# Mutating a minibinder against a cupin protein

The target is a cupin type-2 domain-containing protein from an unclassified Microbacterium.

Target sequence: MTTDSSRLIAAGTRDLEEQNPFREGRIAPAKAMDGPGFKLRHLAFDAGVVMREHSAPVPLLLHVASGRVLLRIDDAEHELLPGAVFYIAPKVPHEVEASEPSRLLLTLIG

Starting binder: MTMFDLKDLLEEQGFKVDPSDILWISVYLDAASDPDSNPAYKKMFDKYAKKMKERYGVSKEEIKKYYN

This is the structural model for those sequences.
Amino acid sequence: MTTDSSRLIAAGTRDLEEQNPFREGRIAPAKAMDGPGFKLRHLAFDAGVVMREHSAPVPLLLHVASGRVLLRIDDAEHELLPGAVFYIAPKVPHEVEASEPSRLLLTLIG
Amino acid sequence: MTMFDLKDLLEEQGFKVDPSDILWISVYLDAASDPDSNPAYKKMFDKYAKKMKERYGVSKEEIKKYYN
Repeated sequence: MTTDSSRLIAAGTRDLEEQNPFREGRIAPAKAMDGPGFKLRHLAFDAGVVMREHSAPVPLLLHVASGRVLLRIDDAEHELLPGAVFYIAPKVPHEVEASEPSRLLLTLIG
Repeated sequence: MTMFDLKDLLEEQGFKVDPSDILWISVYLDAASDPDSNPAYKKMFDKYAKKMKERYGVSKEEIKKYYN
């Protein structure tokens, strides 16, 4: 872990595409940054892939950088488009389905 | 070697490998490898490693060979 005062992780979606290409039939994780008190992960979903029900042990911020996902949580369903930001408390189960190629940025806090 | 190499090996052995299993074992192994990280990440790695053994017969030690 570096203690740089600042770091450009990605200037935009083009950088994200270069850093973590889609992989057929997979959810490709990449370590975007481990920082003080957080871990930022970039998930690249191929079309039709489902991240089956999971709960994180820490608070989670979910950002949609590109594509379109369906988030299922608390017996509800949310369609999330690029620019969406969703907060999930620790231990809350959720599922994500990508109908088209999609990129999520997940920030694990703590 | 990567967790995608592990996925390929398991599929060659005849398993239908859930992408979520590979995703979360990768994420939590990486998070747990930071010695200063929240100990909950190691607990999550242990949880997903147990699932991997139950579903695909692969041990925690074998999974760790695919880290990096």

Structures and outcomes here are computed, not measured, with each mutation's effect inferred from a predicted interface.

1. What do D18W+A31N+Y41W do to the starting binder? Computed binding goes down sharply. Originally, binder Asp18 forms a salt bridge with target Arg52, binder Ala31 touches target Lys39, and binder Tyr41 lies against target Lys39, Pro57, Val58 and Leu108 while hydrogen bonding to Gly110's backbone. The mutant cannot be placed reliably, so its contacts are unknown. The starting design remains the current lead.

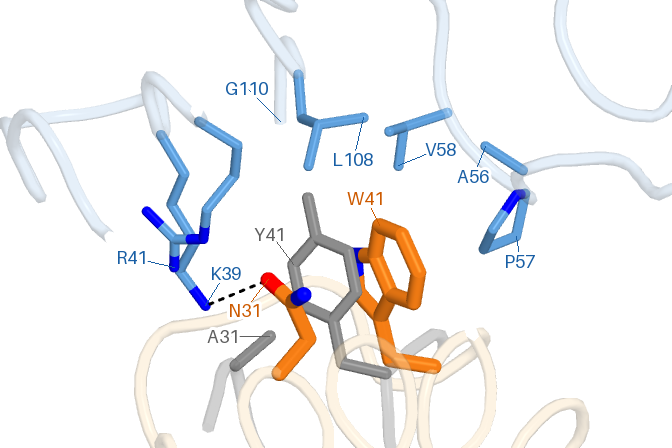
Y41W and A31N near target Lys39, Pro57, Val58 and Leu108, with old side chains gray, new ones orange and target residues blue. Dashes in these pictures mark polar contacts in a single prediction; the description keeps to bonds found in a majority of the models.

2. What about A31I alone? The modelled interaction gets stronger. On the binder's second helix, alanine reaches only target Lys39, whereas isoleucine also meets Arg41. Lysine and arginine carry their charges on long hydrocarbon stems, which probably suit the larger nonpolar side chain. This design becomes the current lead.

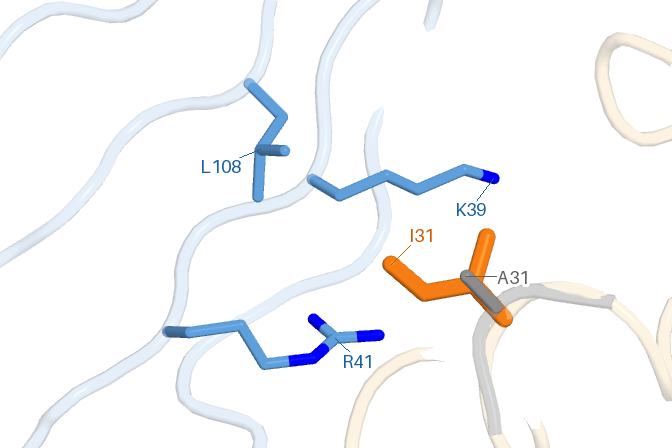
A31I beside target Lys39, Arg41 and Leu108.

3. How does M44Y, in the third helix, fare? The modelled interaction gets much weaker, and methionine stays. Tyrosine keeps methionine's contact with target Pro57 and adds Ala56, but binder Tyr28 loses its hydrogen bond to target His54 and its packing against His54 and Pro57. The rigid ring may displace its neighbour.

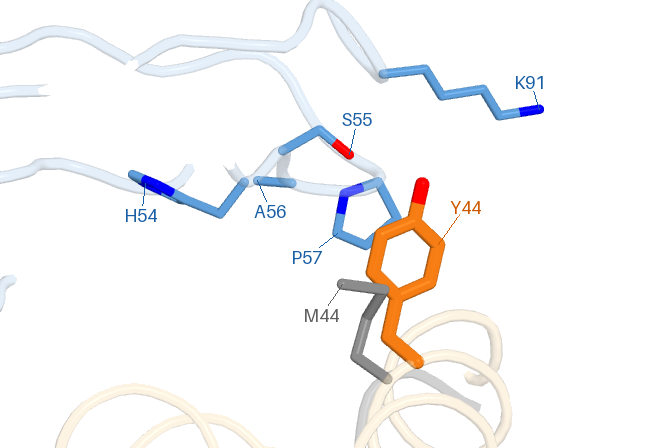
M44Y near target His54, Ala56 and Pro57.

4. Which way do S20T+L23V+V27I, all in the second helix, move things? Computed binding goes up. Binder Thr20 keeps serine's hydrogen bond to the backbone of target Arg52, drops the one to Val50 and gains contact with Met51. Binder Val23 gives up target Met51 but retains target Ile27, Pro29 and Leu43. Binder Ile27 settles against target Pro29 and Arg41, which valine only grazed. The redistributed bulk may fit better, though no mutation can be credited alone. All three enter the current lead.

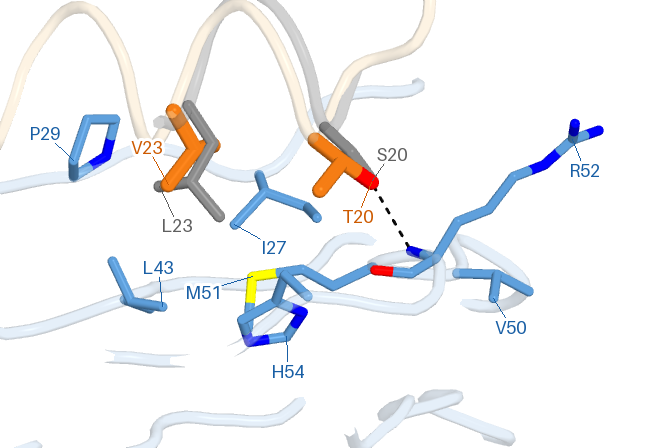
L23V and S20T among target Ile27, Leu43, Met51 and Arg52.

5. What follows from D8A+D30E+M44Q? A large drop in computed binding, so none is kept. Binder Ala8 cannot make aspartate's salt bridge to target Arg26. Binder Glu30 preserves the bridges to target Lys31 and Arg41, and binder Gln44 still touches target Pro57 while adding a hydrogen bond to Ser55's backbone. The lost charge pair or the replaced methionine could be responsible.

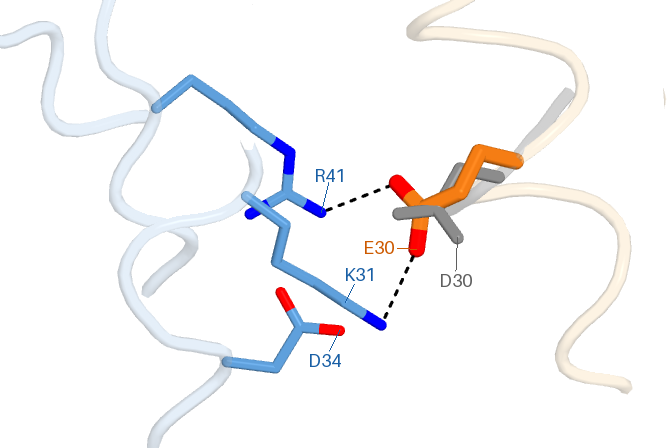
D30E with target Lys31, Asp34 and Arg41.

6. How do W24F+A40Y compare with the current lead? The modelled interaction is far weaker, and the pair is dropped. Binder Phe24 touches target Met51 and His54 but lacks tryptophan's reach to Leu106. Binder Tyr40 meets only target Pro57, as alanine did. Binder Val23 and Ile27 also lose packing, suggesting that the second helix sits less snugly.

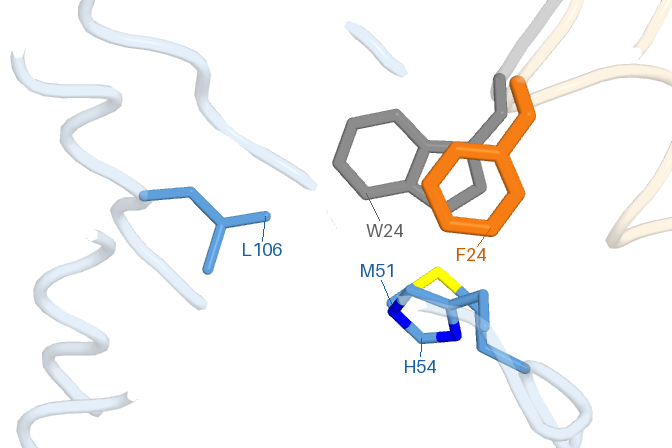
W24F against target Met51, His54 and Leu106.

7. What would you expect from F4M+M44V? Computed binding falls steeply, leaving the current lead in place. In the first helix, binder Phe4 covers target Arg26, Ala28 and Pro29, while methionine holds only Arg26. Binder Val44 still touches target Pro57, although valine is generally less comfortable in a helix than methionine. Either change could contribute.

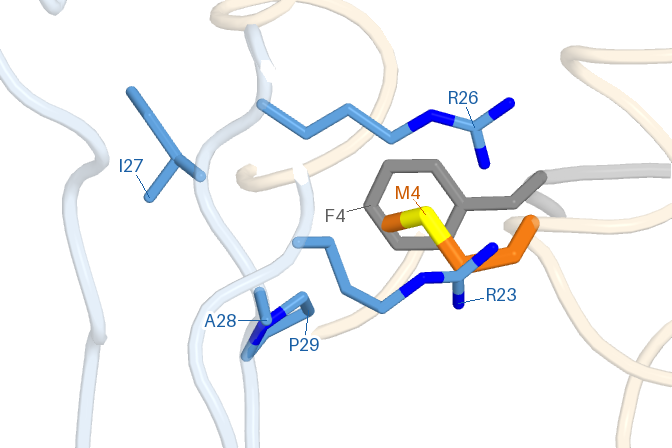
F4M near target Arg26, Ala28 and Pro29.

8. And D30Y+N38M+Y41H? The modelled interaction weakens greatly, and the design is discarded. It has no dependable placement from which to read new contacts. The mutations remove the charge that binder Asp30 offers target Lys31 and Arg41, and shrink the binder ring lying on target Pro57, Val58 and Leu108. Binder Asn38, in a loop, had little contact to lose.

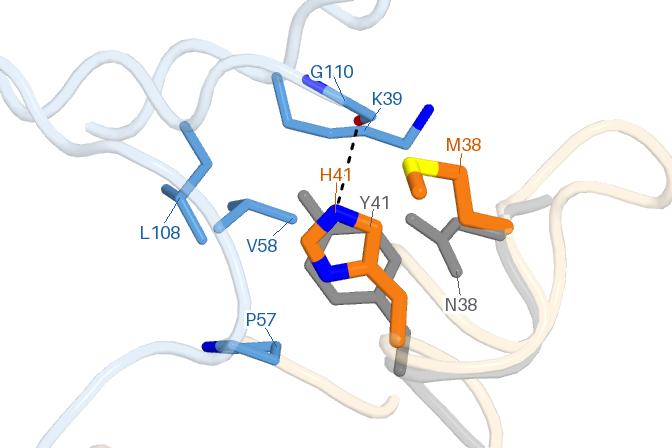
Y41H and N38M near target Pro57, Val58, Leu108 and Gly110.

9. What happens with F4E+A40H? Computed binding goes down, so neither is retained. Binder Glu4 forms salt bridges with target Arg23 and Arg26 but abandons phenylalanine's packing on Arg26, Ala28 and Pro29. Binder His40 touches target Pro57 much as alanine does. Charge pairs must compete with water, and these may not repay the lost nonpolar contact.

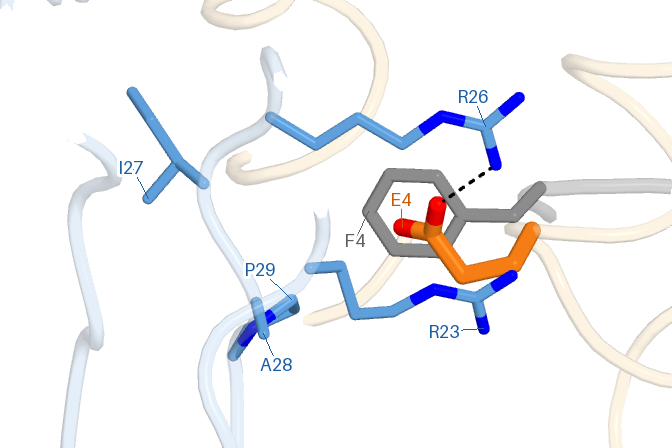
F4E with target Arg23, Arg26, Ala28 and Pro29.

10. Where do M1R+F4L take the design? To a stronger modelled interaction. Binder residue 1 makes no lasting target contact before or after. Binder Leu4 keeps target Arg26 and Ala28, lets go of Pro29, and gains a backbone hydrogen bond to Arg26. Leucine seems the likelier cause, perhaps by seating the helix differently, but it is not tested alone. Both mutations join the current lead.

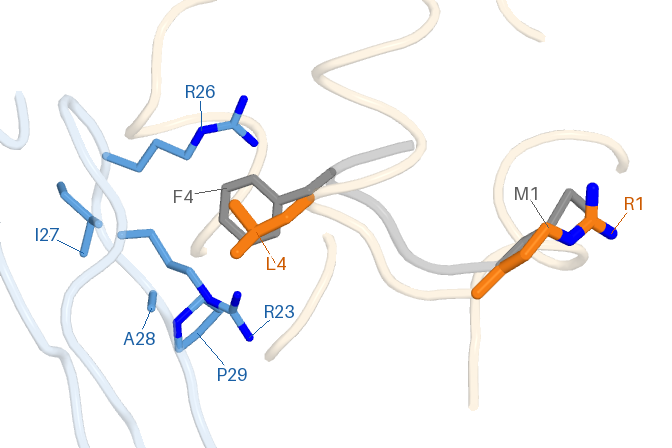
F4L and M1R, shown with target Arg26, Ala28 and Pro29.

11. What does D30G do by itself? Computed binding declines, and aspartate stays. Binder Asp30 pairs with target Lys31 and Arg41, whereas glycine hardly reaches Arg41. Those salt bridges appear to outweigh any repulsion from nearby target Asp34, though glycine may also loosen the helix.

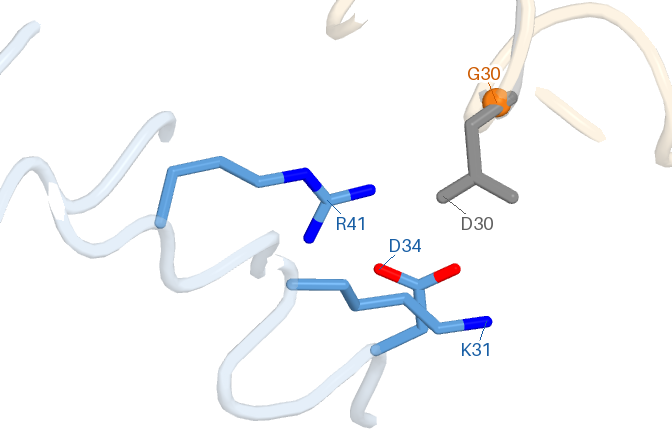
D30G beside target Lys31, Asp34 and Arg41.

12. How about Y28M+D30M? The modelled interaction becomes much weaker, and the current lead stands. Binder Met28 keeps tyrosine's contact with target Pro57. Binder Met30 rests against target Lys31 but cannot form aspartate's salt bridges, and binder Ile27 slips off target Arg41. This again suggests that the basic patch prefers an acid, although the missing ring may matter too.

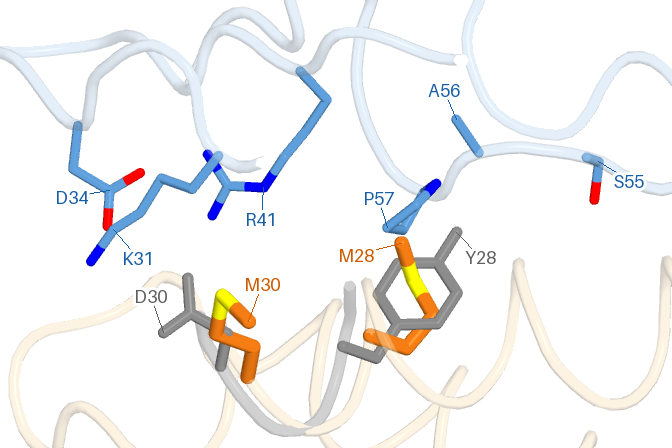
D30M and Y28M near target Lys31, Arg41 and Pro57.

13. What comes of D18E+T20E+I27V? Computed binding goes down, and these are set aside. Binder Glu18, like aspartate, only brushes target Arg52. Binder Glu20 keeps the hydrogen bond to that residue's backbone and the contact with target Met51, but packs against Arg52 instead of His54. Binder Val27 still meets target Arg41. Such modest shifts do not clearly explain the loss.

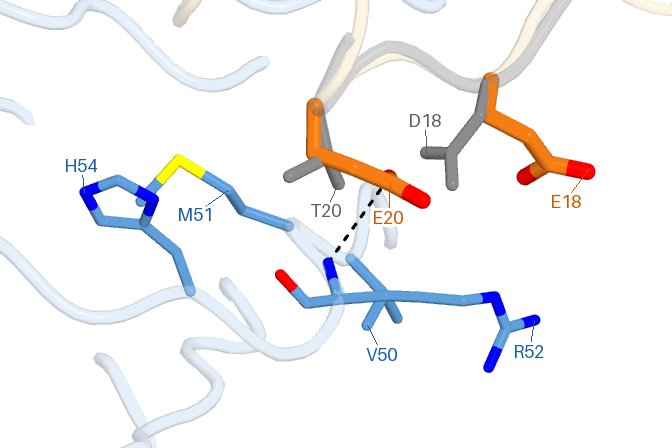
T20E and D18E near target Met51, Arg52 and His54.

14. How does the interface respond to P19Q+Y28F? Computed binding drops a long way, so both are left behind. Binder Pro19 lies on target Ile27 and Val49; glutamine leaves Val49 and hydrogen bonds to the backbone of target Gly25 and Ile27. Binder Phe28 retains target Pro57. Proline's rigid, nonpolar ring may suit the start of this helix, but the loss of tyrosine's hydroxyl cannot be excluded as a cause.

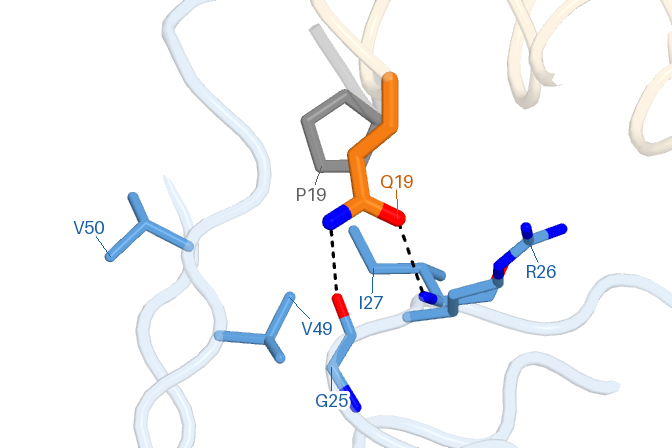
P19Q among target Gly25, Ile27 and Val49.

15. What is the effect of L4A+I31V+N38Q? A far weaker modelled interaction, with the current lead unchanged. Binder Ala4 loses leucine's packing on target Arg26 and Ala28, along with the backbone hydrogen bond. Binder Val31 keeps target Lys39 but not Arg41, while binder residue 38 stays peripheral. The shortened side chains probably leave too much surface uncovered.

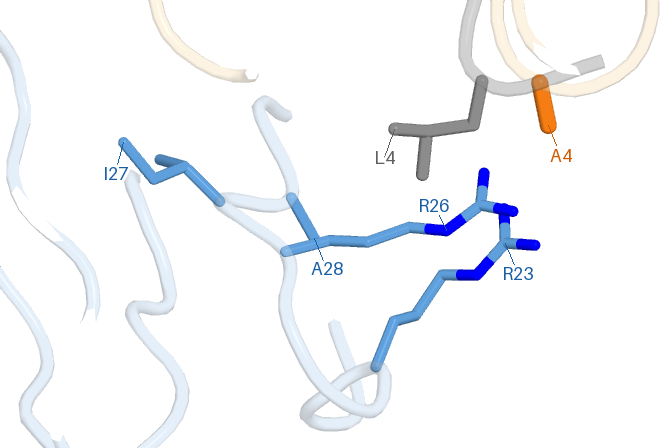
L4A near target Arg23, Arg26 and Ala28.

16. What do D8E+W24L bring? Computed binding goes down, and neither is adopted. Binder Glu8 has aspartate's charge yet misses its salt bridge to target Arg26, suggesting that length matters too. Binder Leu24 keeps target Met51 and His54 but, like phenylalanine earlier, falls short of Leu106.

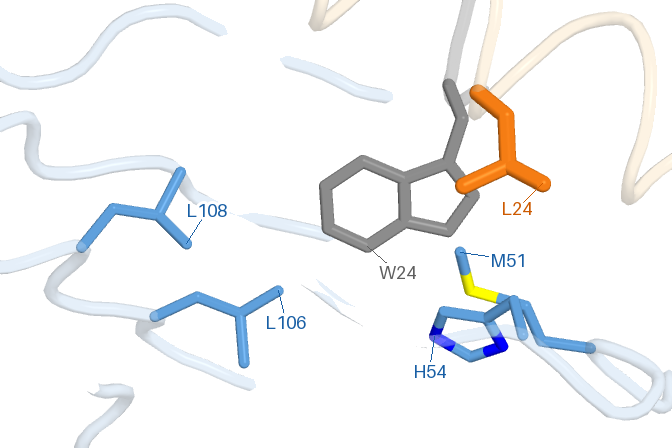
W24L with target Met51, His54 and Leu106.

The best design overall carries M1R+F4L+S20T+L23V+V27I+A31I. Its interface is confidently predicted, and its modelled interaction is much stronger than the starting binder's.

Final binder: RTMLDLKDLLEEQGFKVDPTDIVWISIYLDIASDPDSNPAYKKMFDKYAKKMKERYGVSKEEIKKYYN

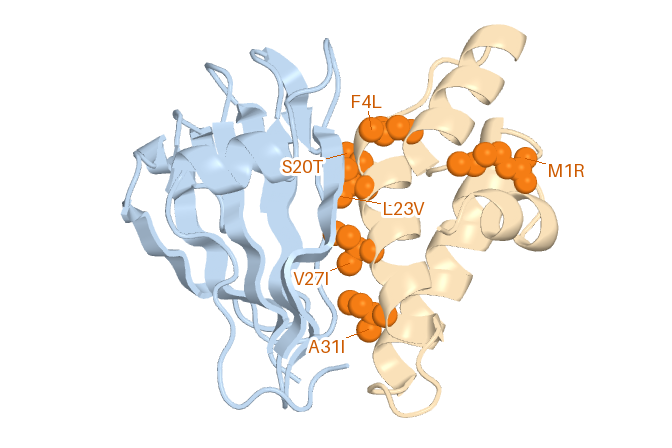
The final complex, with the target pale blue, the binder pale orange and side chains that differ from the start as orange spheres.

So what does this target want? The predictions favor a second helix rich in fitted nonpolar contacts: binder Pro19 and Val23 around target Ile27, binder Thr20 on target Met51 and the backbone of Arg52, and binder Trp24 spanning target Met51, His54 and Leu106. At the basic patch, they favor an acid at binder position 30 for target Lys31 and Arg41, with binder Ile27 and Ile31 against target Arg41 and the latter also on Lys39.

On one flank, they favor binder Leu4 and Asp8 at target Arg26. On the other, binder Tyr28, Ala40, Tyr41 and Met44 surround target Pro57. They argue most directly against glycine at binder position 30 and tyrosine at 44. Less certainly, since those mutations come in groups, they discourage shrinking binder residues 24 or 31, putting alanine or glutamate at 4, enlarging 40, or replacing Asp8, Pro19 or Tyr41.